# A nanobody against GSK3-beta interaction protein

The target is GSK3-beta interaction protein from *Xenopus tropicalis*.

Target sequence: MEVDYNPMDLPVNTVYEDESEFRDLEGTDVKDMCLEAEAIVNDVLFAVGNMFVSKTLPCAVDVAYINVEIKEGTRYCLELTDAGLRVAGYAFDHLAEGLCSQYHETVYSLLDSLSPAYREAFGNALLQRLEALKRDGQS

Starting nanobody, numbered sequentially along its chain: EVQLVESGGGLVQPGGSLTLSCAASGFSVSLYIIAWYRQAPGKKRELVAFITGASSTRYMDSVKGRFTISRDNAKNSVYLQMNSLRAEDTAVYYCAALPGFYAPPSWGQGTLVTVSS

This is the structural model for those sequences.
Amino acid sequence: MEVDYNPMDLPVNTVYEDESEFRDLEGTDVKDMCLEAEAIVNDVLFAVGNMFVSKTLPCAVDVAYINVEIKEGTRYCLELTDAGLRVAGYAFDHLAEGLCSQYHETVYSLLDSLSPAYREAFGNALLQRLEALKRDGQS
Amino acid sequence: EVQLVESGGGLVQPGGSLTLSCAASGFSVSLYIIAWYRQAPGKKRELVAFITGASSTRYMDSVKGRFTISRDNAKNSVYLQMNSLRAEDTAVYYCAALPGFYAPPSWGQGTLVTVSS
Repeated sequence: MEVDYNPMDLPVNTVYEDESEFRDLEGTDVKDMCLEAEAIVNDVLFAVGNMFVSKTLPCAVDVAYINVEIKEGTRYCLELTDAGLRVAGYAFDHLAEGLCSQYHETVYSLLDSLSPAYREAFGNALLQRLEALKRDGQS
Repeated sequence: EVQLVESGGGLVQPGGSLTLSCAASGFSVSLYIIAWYRQAPGKKRELVAFITGASSTRYMDSVKGRFTISRDNAKNSVYLQMNSLRAEDTAVYYCAALPGFYAPPSWGQGTLVTVSS
């Protein structure tokens, strides 16, 4: 019954049933890029036009691809590996052959470099969240 | 384990300057959101400034133009340079670290700044 699965802090969409979750022991010792990609999307989706993990390009323990449309309207396909994130193409689910692009250690760094609108939306939302945090330590 | 240690507080005259440090262990400051808060006697803890992993910075209006937040990844530390200090800046200053937008913060124990003429 019991189980382990990806980070317990992710929202659990249970359809008014007991949780049904299971965690593969193989995943406990290996960084899974496909799972990381979903967490990345969830962390910044509010600050872009659209974003989702590719369902047609590889989604594996060593590589995953993320489609993003920034608020400015430009579309990118991002590659996620142990080296970080980089722009891999300029359309959803499409890898530009021979493209050399800078790796970013975080999605924040990459989107900040591509999108002034992302920079503003993320910063404004973060300000509101951090101001709300002061309530937890105060009367 | 995640730990934050503030330092650099002390007694300073109005108009003076201080630099606060937030030394981190158990994580890389380059990957985290780091914020400075302060709490004056009898007052609520309030946000002062923050810096993101992308080095984007924001300041509350009460300190804008006088305080500067910065990060030194080699020392795994974040700094708050406080200039043109005023009596109302007297408070215990805390740093907080978040690994992501929705994550709960980790807090330091604070460092006291007293601005007195």

All structures and binding effects here are computational predictions, not experimental measurements.

## 1. p.Phe50Ile

In silico, the p.Phe50Ile variant's affinity is on par with that of the starting design, which remains the current lead. In CDR2, isoleucine meets the same helical target residues as phenylalanine: Leu126, Leu127 and Leu130. This hydrophobic patch apparently does not require an aromatic partner.

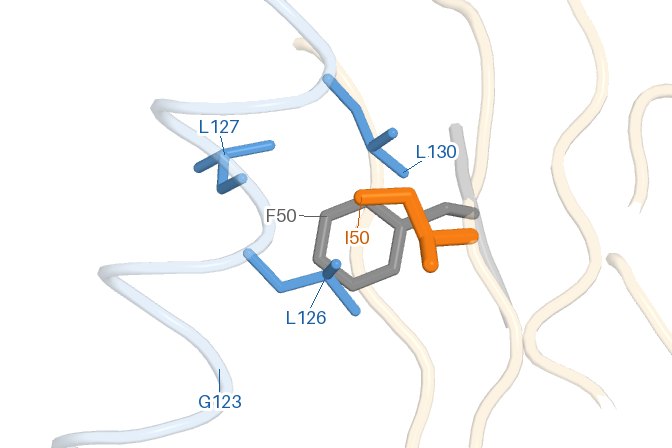
p.Phe50Ile, with the old side chain gray, the new one orange, and target Leu126, Leu127 and Leu130 blue. In every panel, a dashed line is a polar contact in that particular model; the description keeps to bonds found in a majority of the models.

## 2. p.Phe101Trp

With p.Phe101Trp, predicted binding deteriorates sharply versus the current lead. Either CDR3 ring lies among target Phe46, Phe122, Ala125, Leu126 and Arg129, but with tryptophan the nanobody shifts, and its Tyr102 loses a backbone hydrogen bond to target Arg129. The pocket is probably too tight for the larger ring.

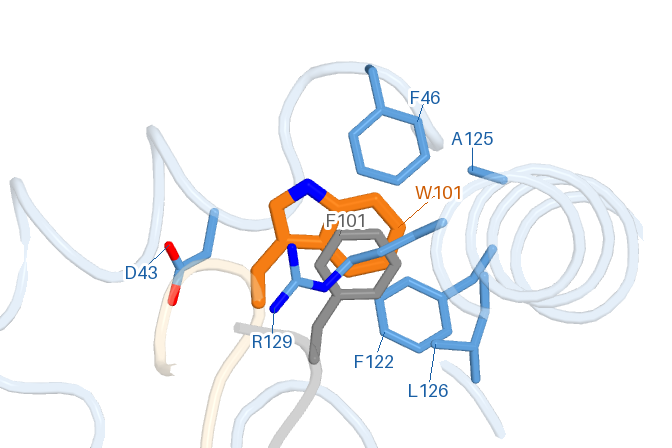
p.Phe101Trp among target Phe46, Phe122, Leu126 and Arg129.

## 3. p.Tyr32Asp, p.Ile34Met and p.Thr52Trp

The variant carrying p.Tyr32Asp, p.Ile34Met and p.Thr52Trp looks like a better binder in the model and becomes the current lead. Where Thr52 only grazes target Leu126, Trp52 covers target Phe122, Gly123 and Leu126, plausibly because glycine leaves room for a broad ring. In CDR1, Asp32 gains contact with target Thr106 and Tyr108, while Met34 makes no lasting contact. No single replacement can take the credit.

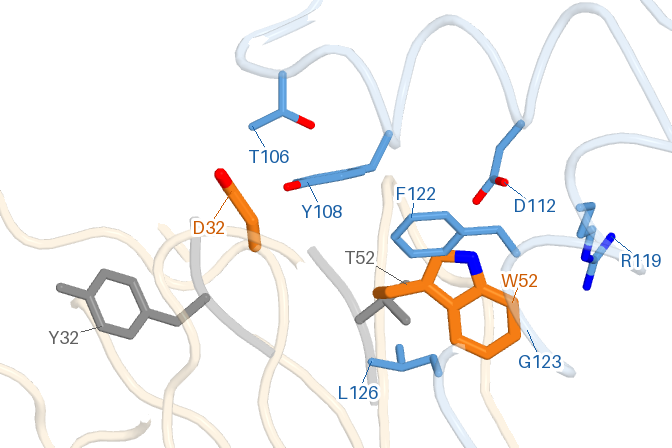
p.Thr52Trp and p.Tyr32Asp with target Thr106, Tyr108, Phe122 and Gly123.

## 4. p.Phe50Tyr and p.Trp52Ile

The pair p.Phe50Tyr and p.Trp52Ile is predicted to underperform the current lead. Tyr50 keeps the leucine contacts and adds a hydrogen bond to the backbone of target Gly123, which Ile52 no longer covers. That bond may not repay the cost of burying a hydroxyl and removing a ring.

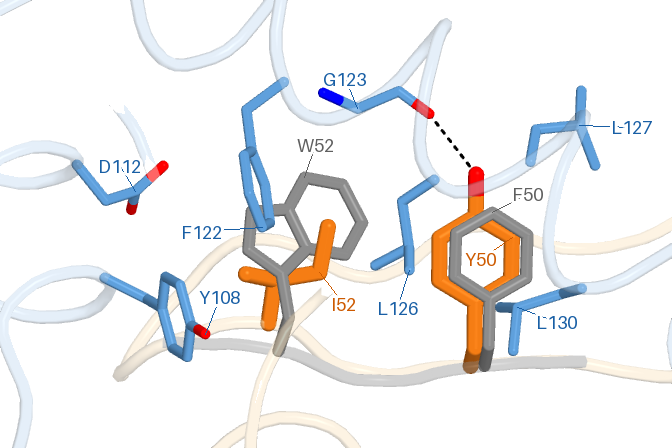
p.Phe50Tyr and p.Trp52Ile beside target Phe122, Gly123 and Leu126.

## 5. p.Ile33Ala and p.Pro105Thr

Together, p.Ile33Ala and p.Pro105Thr weaken predicted binding. In CDR1, Ile33 spans target Tyr108, Phe122 and Leu126, whereas alanine reaches only the last. In CDR3, Thr105 keeps proline's contact with target Leu133. Lost hydrophobic packing is a plausible cause, although removing proline may also loosen the loop.

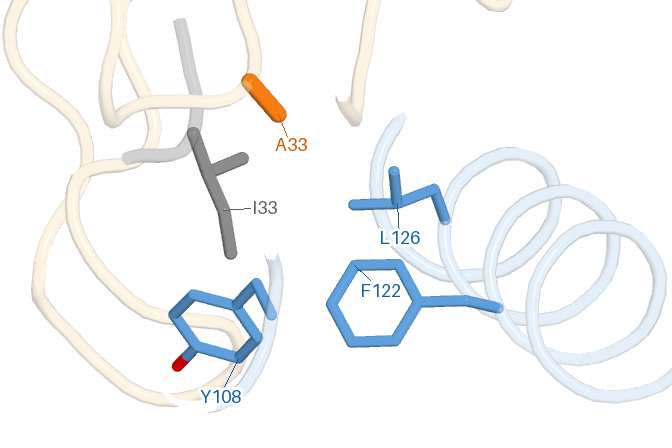
p.Ile33Ala facing target Tyr108, Phe122 and Leu126.

## 6. p.Ala54Arg and p.Tyr102Asn

The replacements p.Ala54Arg and p.Tyr102Asn leave computed affinity about the same and are not kept. Like alanine, Arg54 in CDR2 merely brushes the target, forming no salt bridge with its Asp112. Asn102 trades packing against target Asp43 for a hydrogen bond, possibly an even exchange.

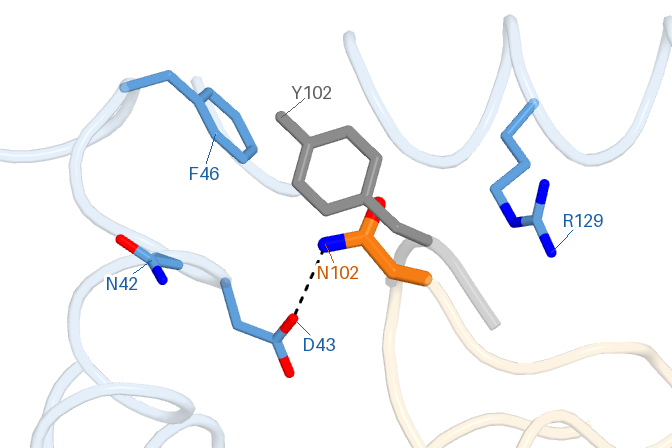
p.Tyr102Asn near target Asp43 and Arg129.

## 7. p.Phe27Lys

In silico, the p.Phe27Lys variant's affinity improves, making it the current lead. Neither side chain at this CDR1 position touches the target consistently, so the contacts do not explain the gain.

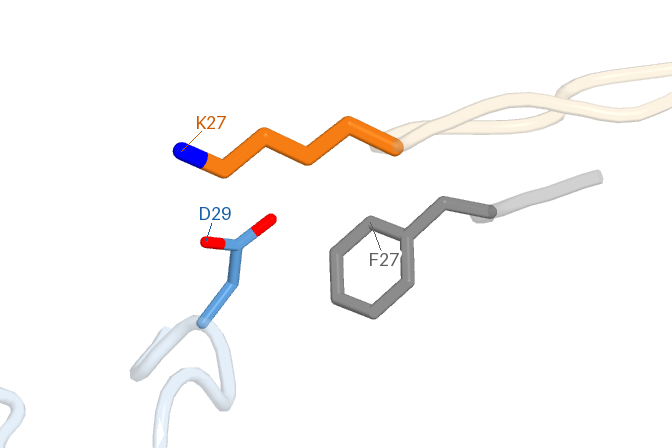
p.Phe27Lys shown with target Asp29.

## 8. p.Phe50Gly, p.Trp52Val and p.Ser56Tyr

With p.Phe50Gly, p.Trp52Val and p.Ser56Tyr, modelled binding deteriorates. Gly50 all but abandons the target's leucine patch, and Val52 exchanges target Gly123 for Tyr108. Tyr56 hydrogen-bonds to the target backbone at Arg119 and Gly123, replacing serine's bond to target Asp112. These new bonds seem not to offset the hydrophobic bulk removed from positions 50 and 52.

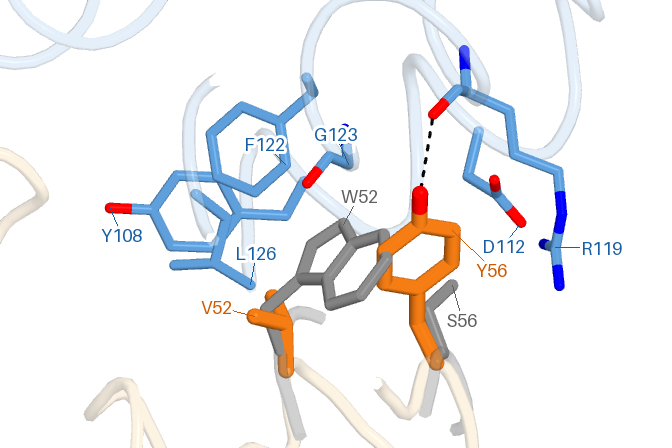
p.Trp52Val and p.Ser56Tyr with target Tyr108, Asp112, Arg119 and Gly123.

## 9. p.Phe50Trp and p.Arg58Asn

The variant with p.Phe50Trp and p.Arg58Asn looks like a worse binder than the current lead in the model. Trp50 retains the leucine contacts. Asn58, however, gives up arginine's salt bridge to target Glu120, packing against target Gly123 and hydrogen bond to target Asn124. Losing this long, charged CDR2 side chain probably matters, though the larger ring may contribute.

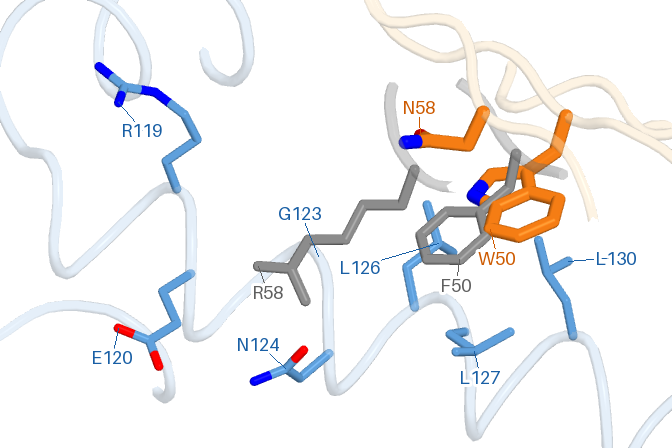
p.Phe50Trp and p.Arg58Asn along target Glu120, Asn124 and Leu127.

## 10. p.Lys27Phe and p.Tyr102Asn

The combination of p.Lys27Phe and p.Tyr102Asn is predicted to underperform the current lead. Phe27 has no stable target contact, and Asn102 again hydrogen-bonds to target Asp43. Variants 6 and 7 point to the loss of lysine as the likelier cause.

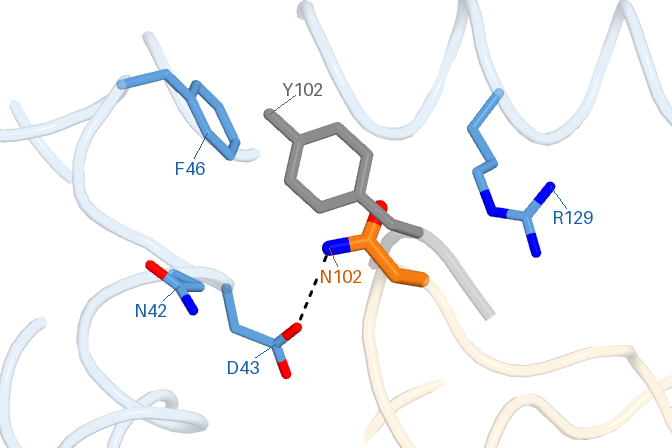
p.Tyr102Asn beside target Asn42, Asp43 and Phe46.

## 11. p.Trp52Phe, p.Phe101Ile and p.Tyr102Asn

Together, p.Trp52Phe, p.Phe101Ile and p.Tyr102Asn greatly weaken predicted binding. Phe52 and Ile101 keep their predecessors' packing partners, but position 101 loses its backbone hydrogen bond to target Asp43, to which Asn102 now bonds. The smaller side chains may touch the same residues while filling the space less well; their separate effects are unresolved.

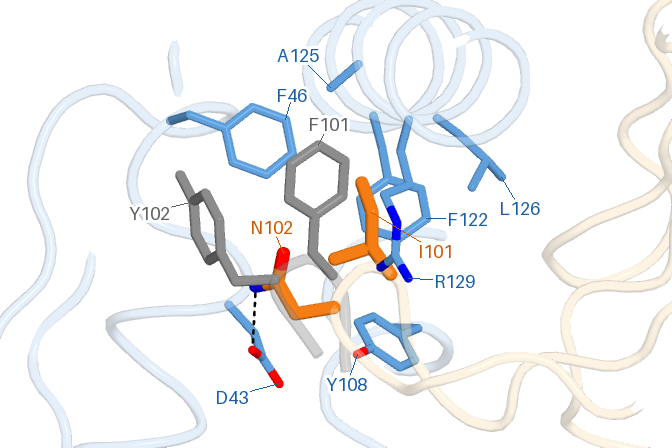
p.Phe101Ile and p.Tyr102Asn among target Asp43, Phe46, Phe122 and Arg129.

## 12. p.Asp32Ser and p.Phe101Glu

The replacements p.Asp32Ser and p.Phe101Glu severely compromise computed affinity. Position 32 has no persistent target contact in either this variant or the current lead. Glu101 forfeits the hydrophobic pocket contacts and brings its negative charge close to target Asp43, and the nanobody shifts. Lost packing and charge repulsion are the likely causes.

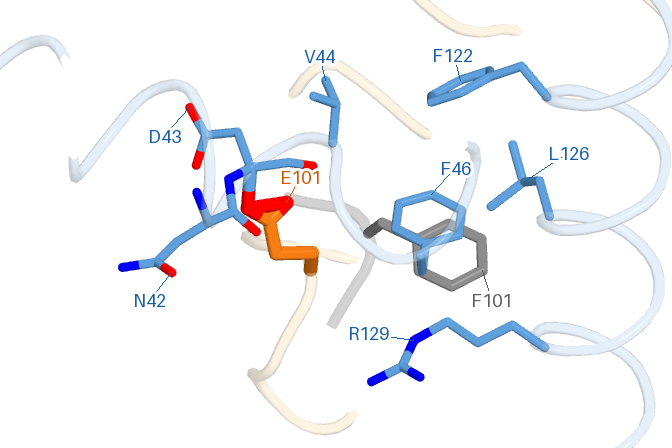
p.Phe101Glu with target Asp43, Phe46 and Phe122.

## 13. p.Lys27Arg and p.Pro105Gln

In silico, the affinity of the variant with p.Lys27Arg and p.Pro105Gln declines relative to the current lead. Arg27 does not engage the target, and Gln105 still meets target Leu133, so the local contacts explain little. Elsewhere, framework Arg45 trades its contacts with target Leu133 to Arg135 for a salt bridge with target Asp136.

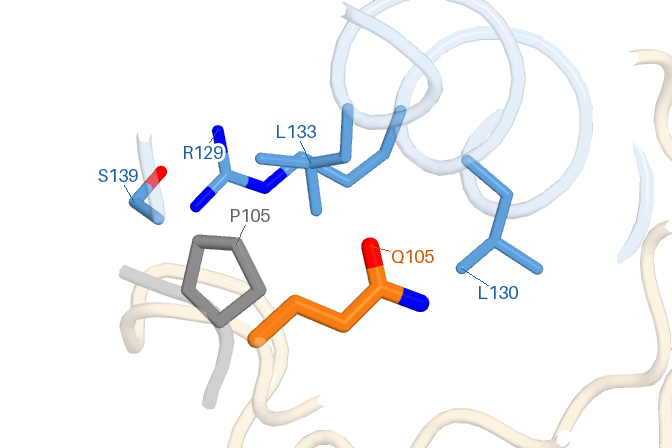
p.Pro105Gln near target Leu130 and Leu133.

## 14. p.Asp32Met, p.Ala54Gln and p.Pro105Leu

With p.Asp32Met, p.Ala54Gln and p.Pro105Leu, predicted binding holds steady, and the current lead stays. Met32 finds no regular partner, Gln54 only skims the target, and Leu105 preserves packing against target Leu133. Set beside the threonine and glutamine variants at position 105, this hints that nonpolar character matters more there than proline's rigidity.

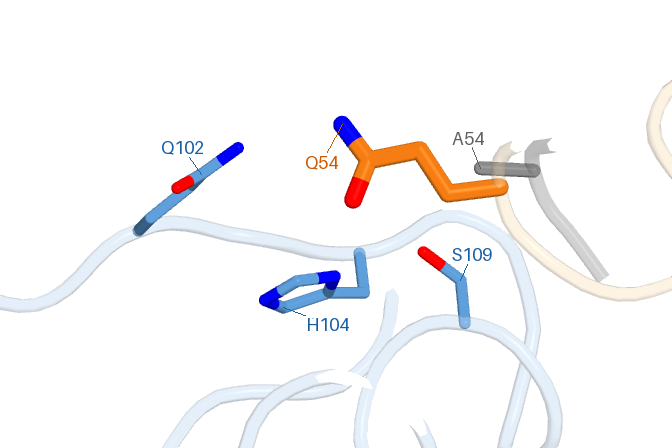
p.Ala54Gln beside target Gln102, His104 and Ser109.

## 15. p.Ile33Trp, p.Trp52Arg and p.Gly100Asn

The variant combining p.Ile33Trp, p.Trp52Arg and p.Gly100Asn looks like a far worse binder in the model. Arg52 gains a salt bridge to target Asp112 but surrenders tryptophan's packing on the helix. Trp33 adds contact with target Phe122, and Asn100 settles against target Asp43 and Tyr108, yet binder Phe50 loses target Leu126 and Leu127. Added bulk and charge may together disrupt the hydrophobic core of the interface.

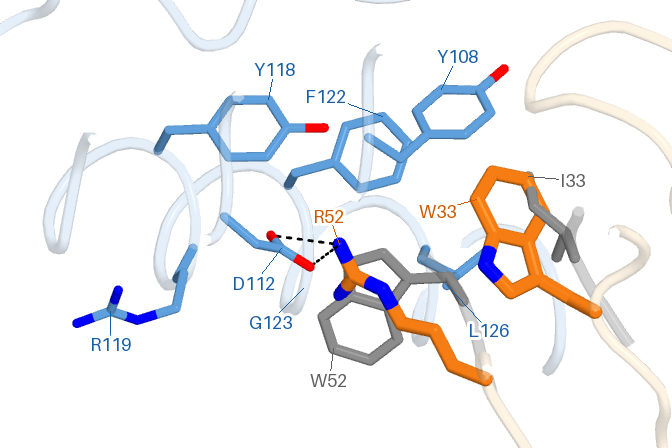
p.Trp52Arg and p.Ile33Trp with target Tyr108, Asp112, Phe122 and Leu126.

## 16. p.Trp52Ile and p.Ala103Glu

The pair p.Trp52Ile and p.Ala103Glu is predicted to match the current lead and is not adopted. Ile52 rests against target Tyr108, Phe122 and Leu126, while Glu103 keeps the backbone hydrogen bond to target Arg129. Unless glutamate masks a loss, isoleucine serves adequately at position 52, which casts suspicion on Tyr50 in variant 4.

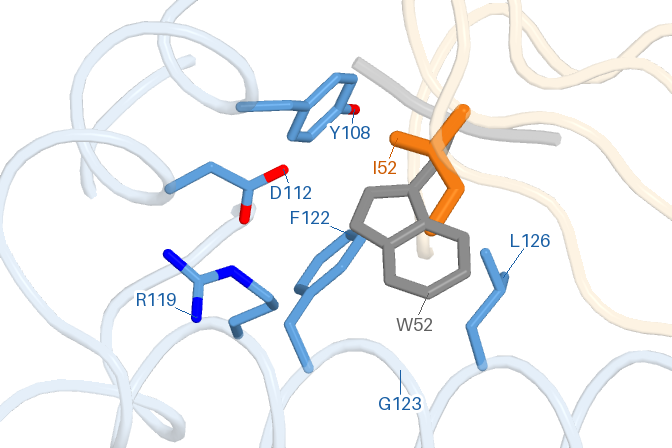
p.Trp52Ile facing target Tyr108, Phe122 and Leu126.

## 17. p.Asp32Ser and p.Tyr102Phe

Together, p.Asp32Ser and p.Tyr102Phe slightly strengthen predicted binding, and this variant becomes the current lead. Ser32 gains contact with target Tyr108, perhaps because a small neutral residue sits more easily against a ring than a charged one. Phe102 lies against target Asp43 as tyrosine does.

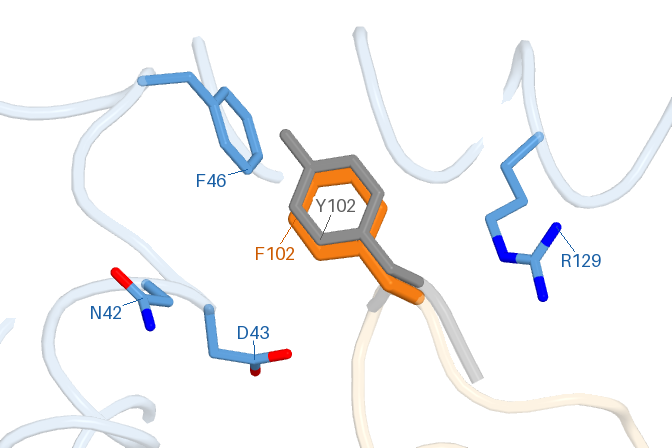
p.Tyr102Phe near target Asp43 and Phe46.

## 18. p.Phe102Tyr

The p.Phe102Tyr replacement leaves computed affinity essentially unchanged, and the current lead keeps phenylalanine. Tyrosine maintains contact with target Asp43 and adds a backbone hydrogen bond to target Arg129. The hydroxyl seems dispensable, suggesting that the preceding small gain owes more to Ser32.

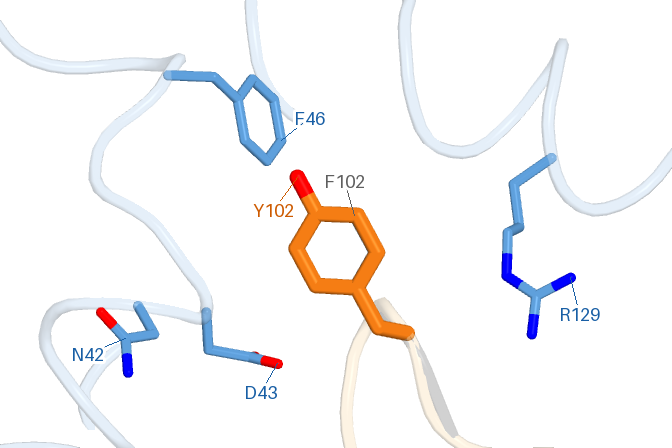
p.Phe102Tyr near target Asp43 and Arg129.

## The final design

Variant 17 is the best overall, with a confidently modelled interface and far better predicted binding than the starting nanobody. Relative to that start, it carries p.Phe27Lys, p.Tyr32Ser, p.Ile34Met, p.Thr52Trp and p.Tyr102Phe.

Final sequence: EVQLVESGGGLVQPGGSLTLSCAASGKSVSLSIMAWYRQAPGKKRELVAFIWGASSTRYMDSVKGRFTISRDNAKNSVYLQMNSLRAEDTAVYYCAALPGFFAPPSWGQGTLVTVSS

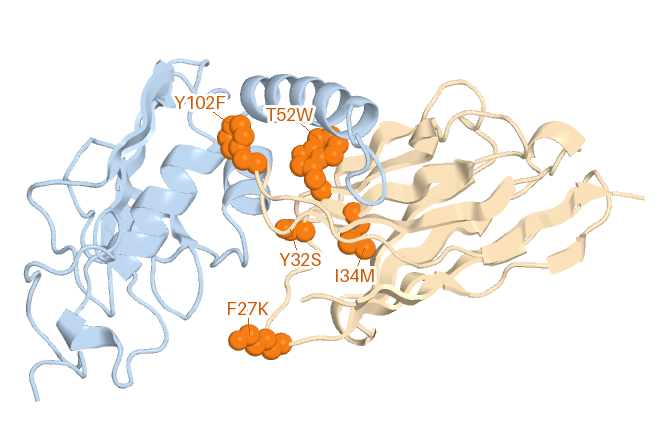
The final complex, with the target pale blue, the binder pale orange and the side chains that differ from the start as orange spheres.

## What this target wants

The predictions favor hydrophobic cover for the target helix bearing Phe122, Leu126, Leu127 and Leu130. Binder Phe101 appears the most demanding position, since every variant replacing it fares far worse. Around it, the favored binder residues are isoleucine at 33, phenylalanine or isoleucine at 50, and tryptophan or possibly isoleucine at 52.

At the rim, the predictions favor keeping Arg58 opposite target Glu120 and Asn124, and proline or leucine at 105 against target Leu133. Lys27 helps for unexplained reasons, Ser32 may help slightly, and binder positions 54 and 102 seem permissive.

They argue against a larger ring at 101 and, from combined replacements only, against charge at 52 or 101 and tiny side chains at 33 or 50. Added polar bonds do not appear to make up for lost hydrophobic packing on this helix.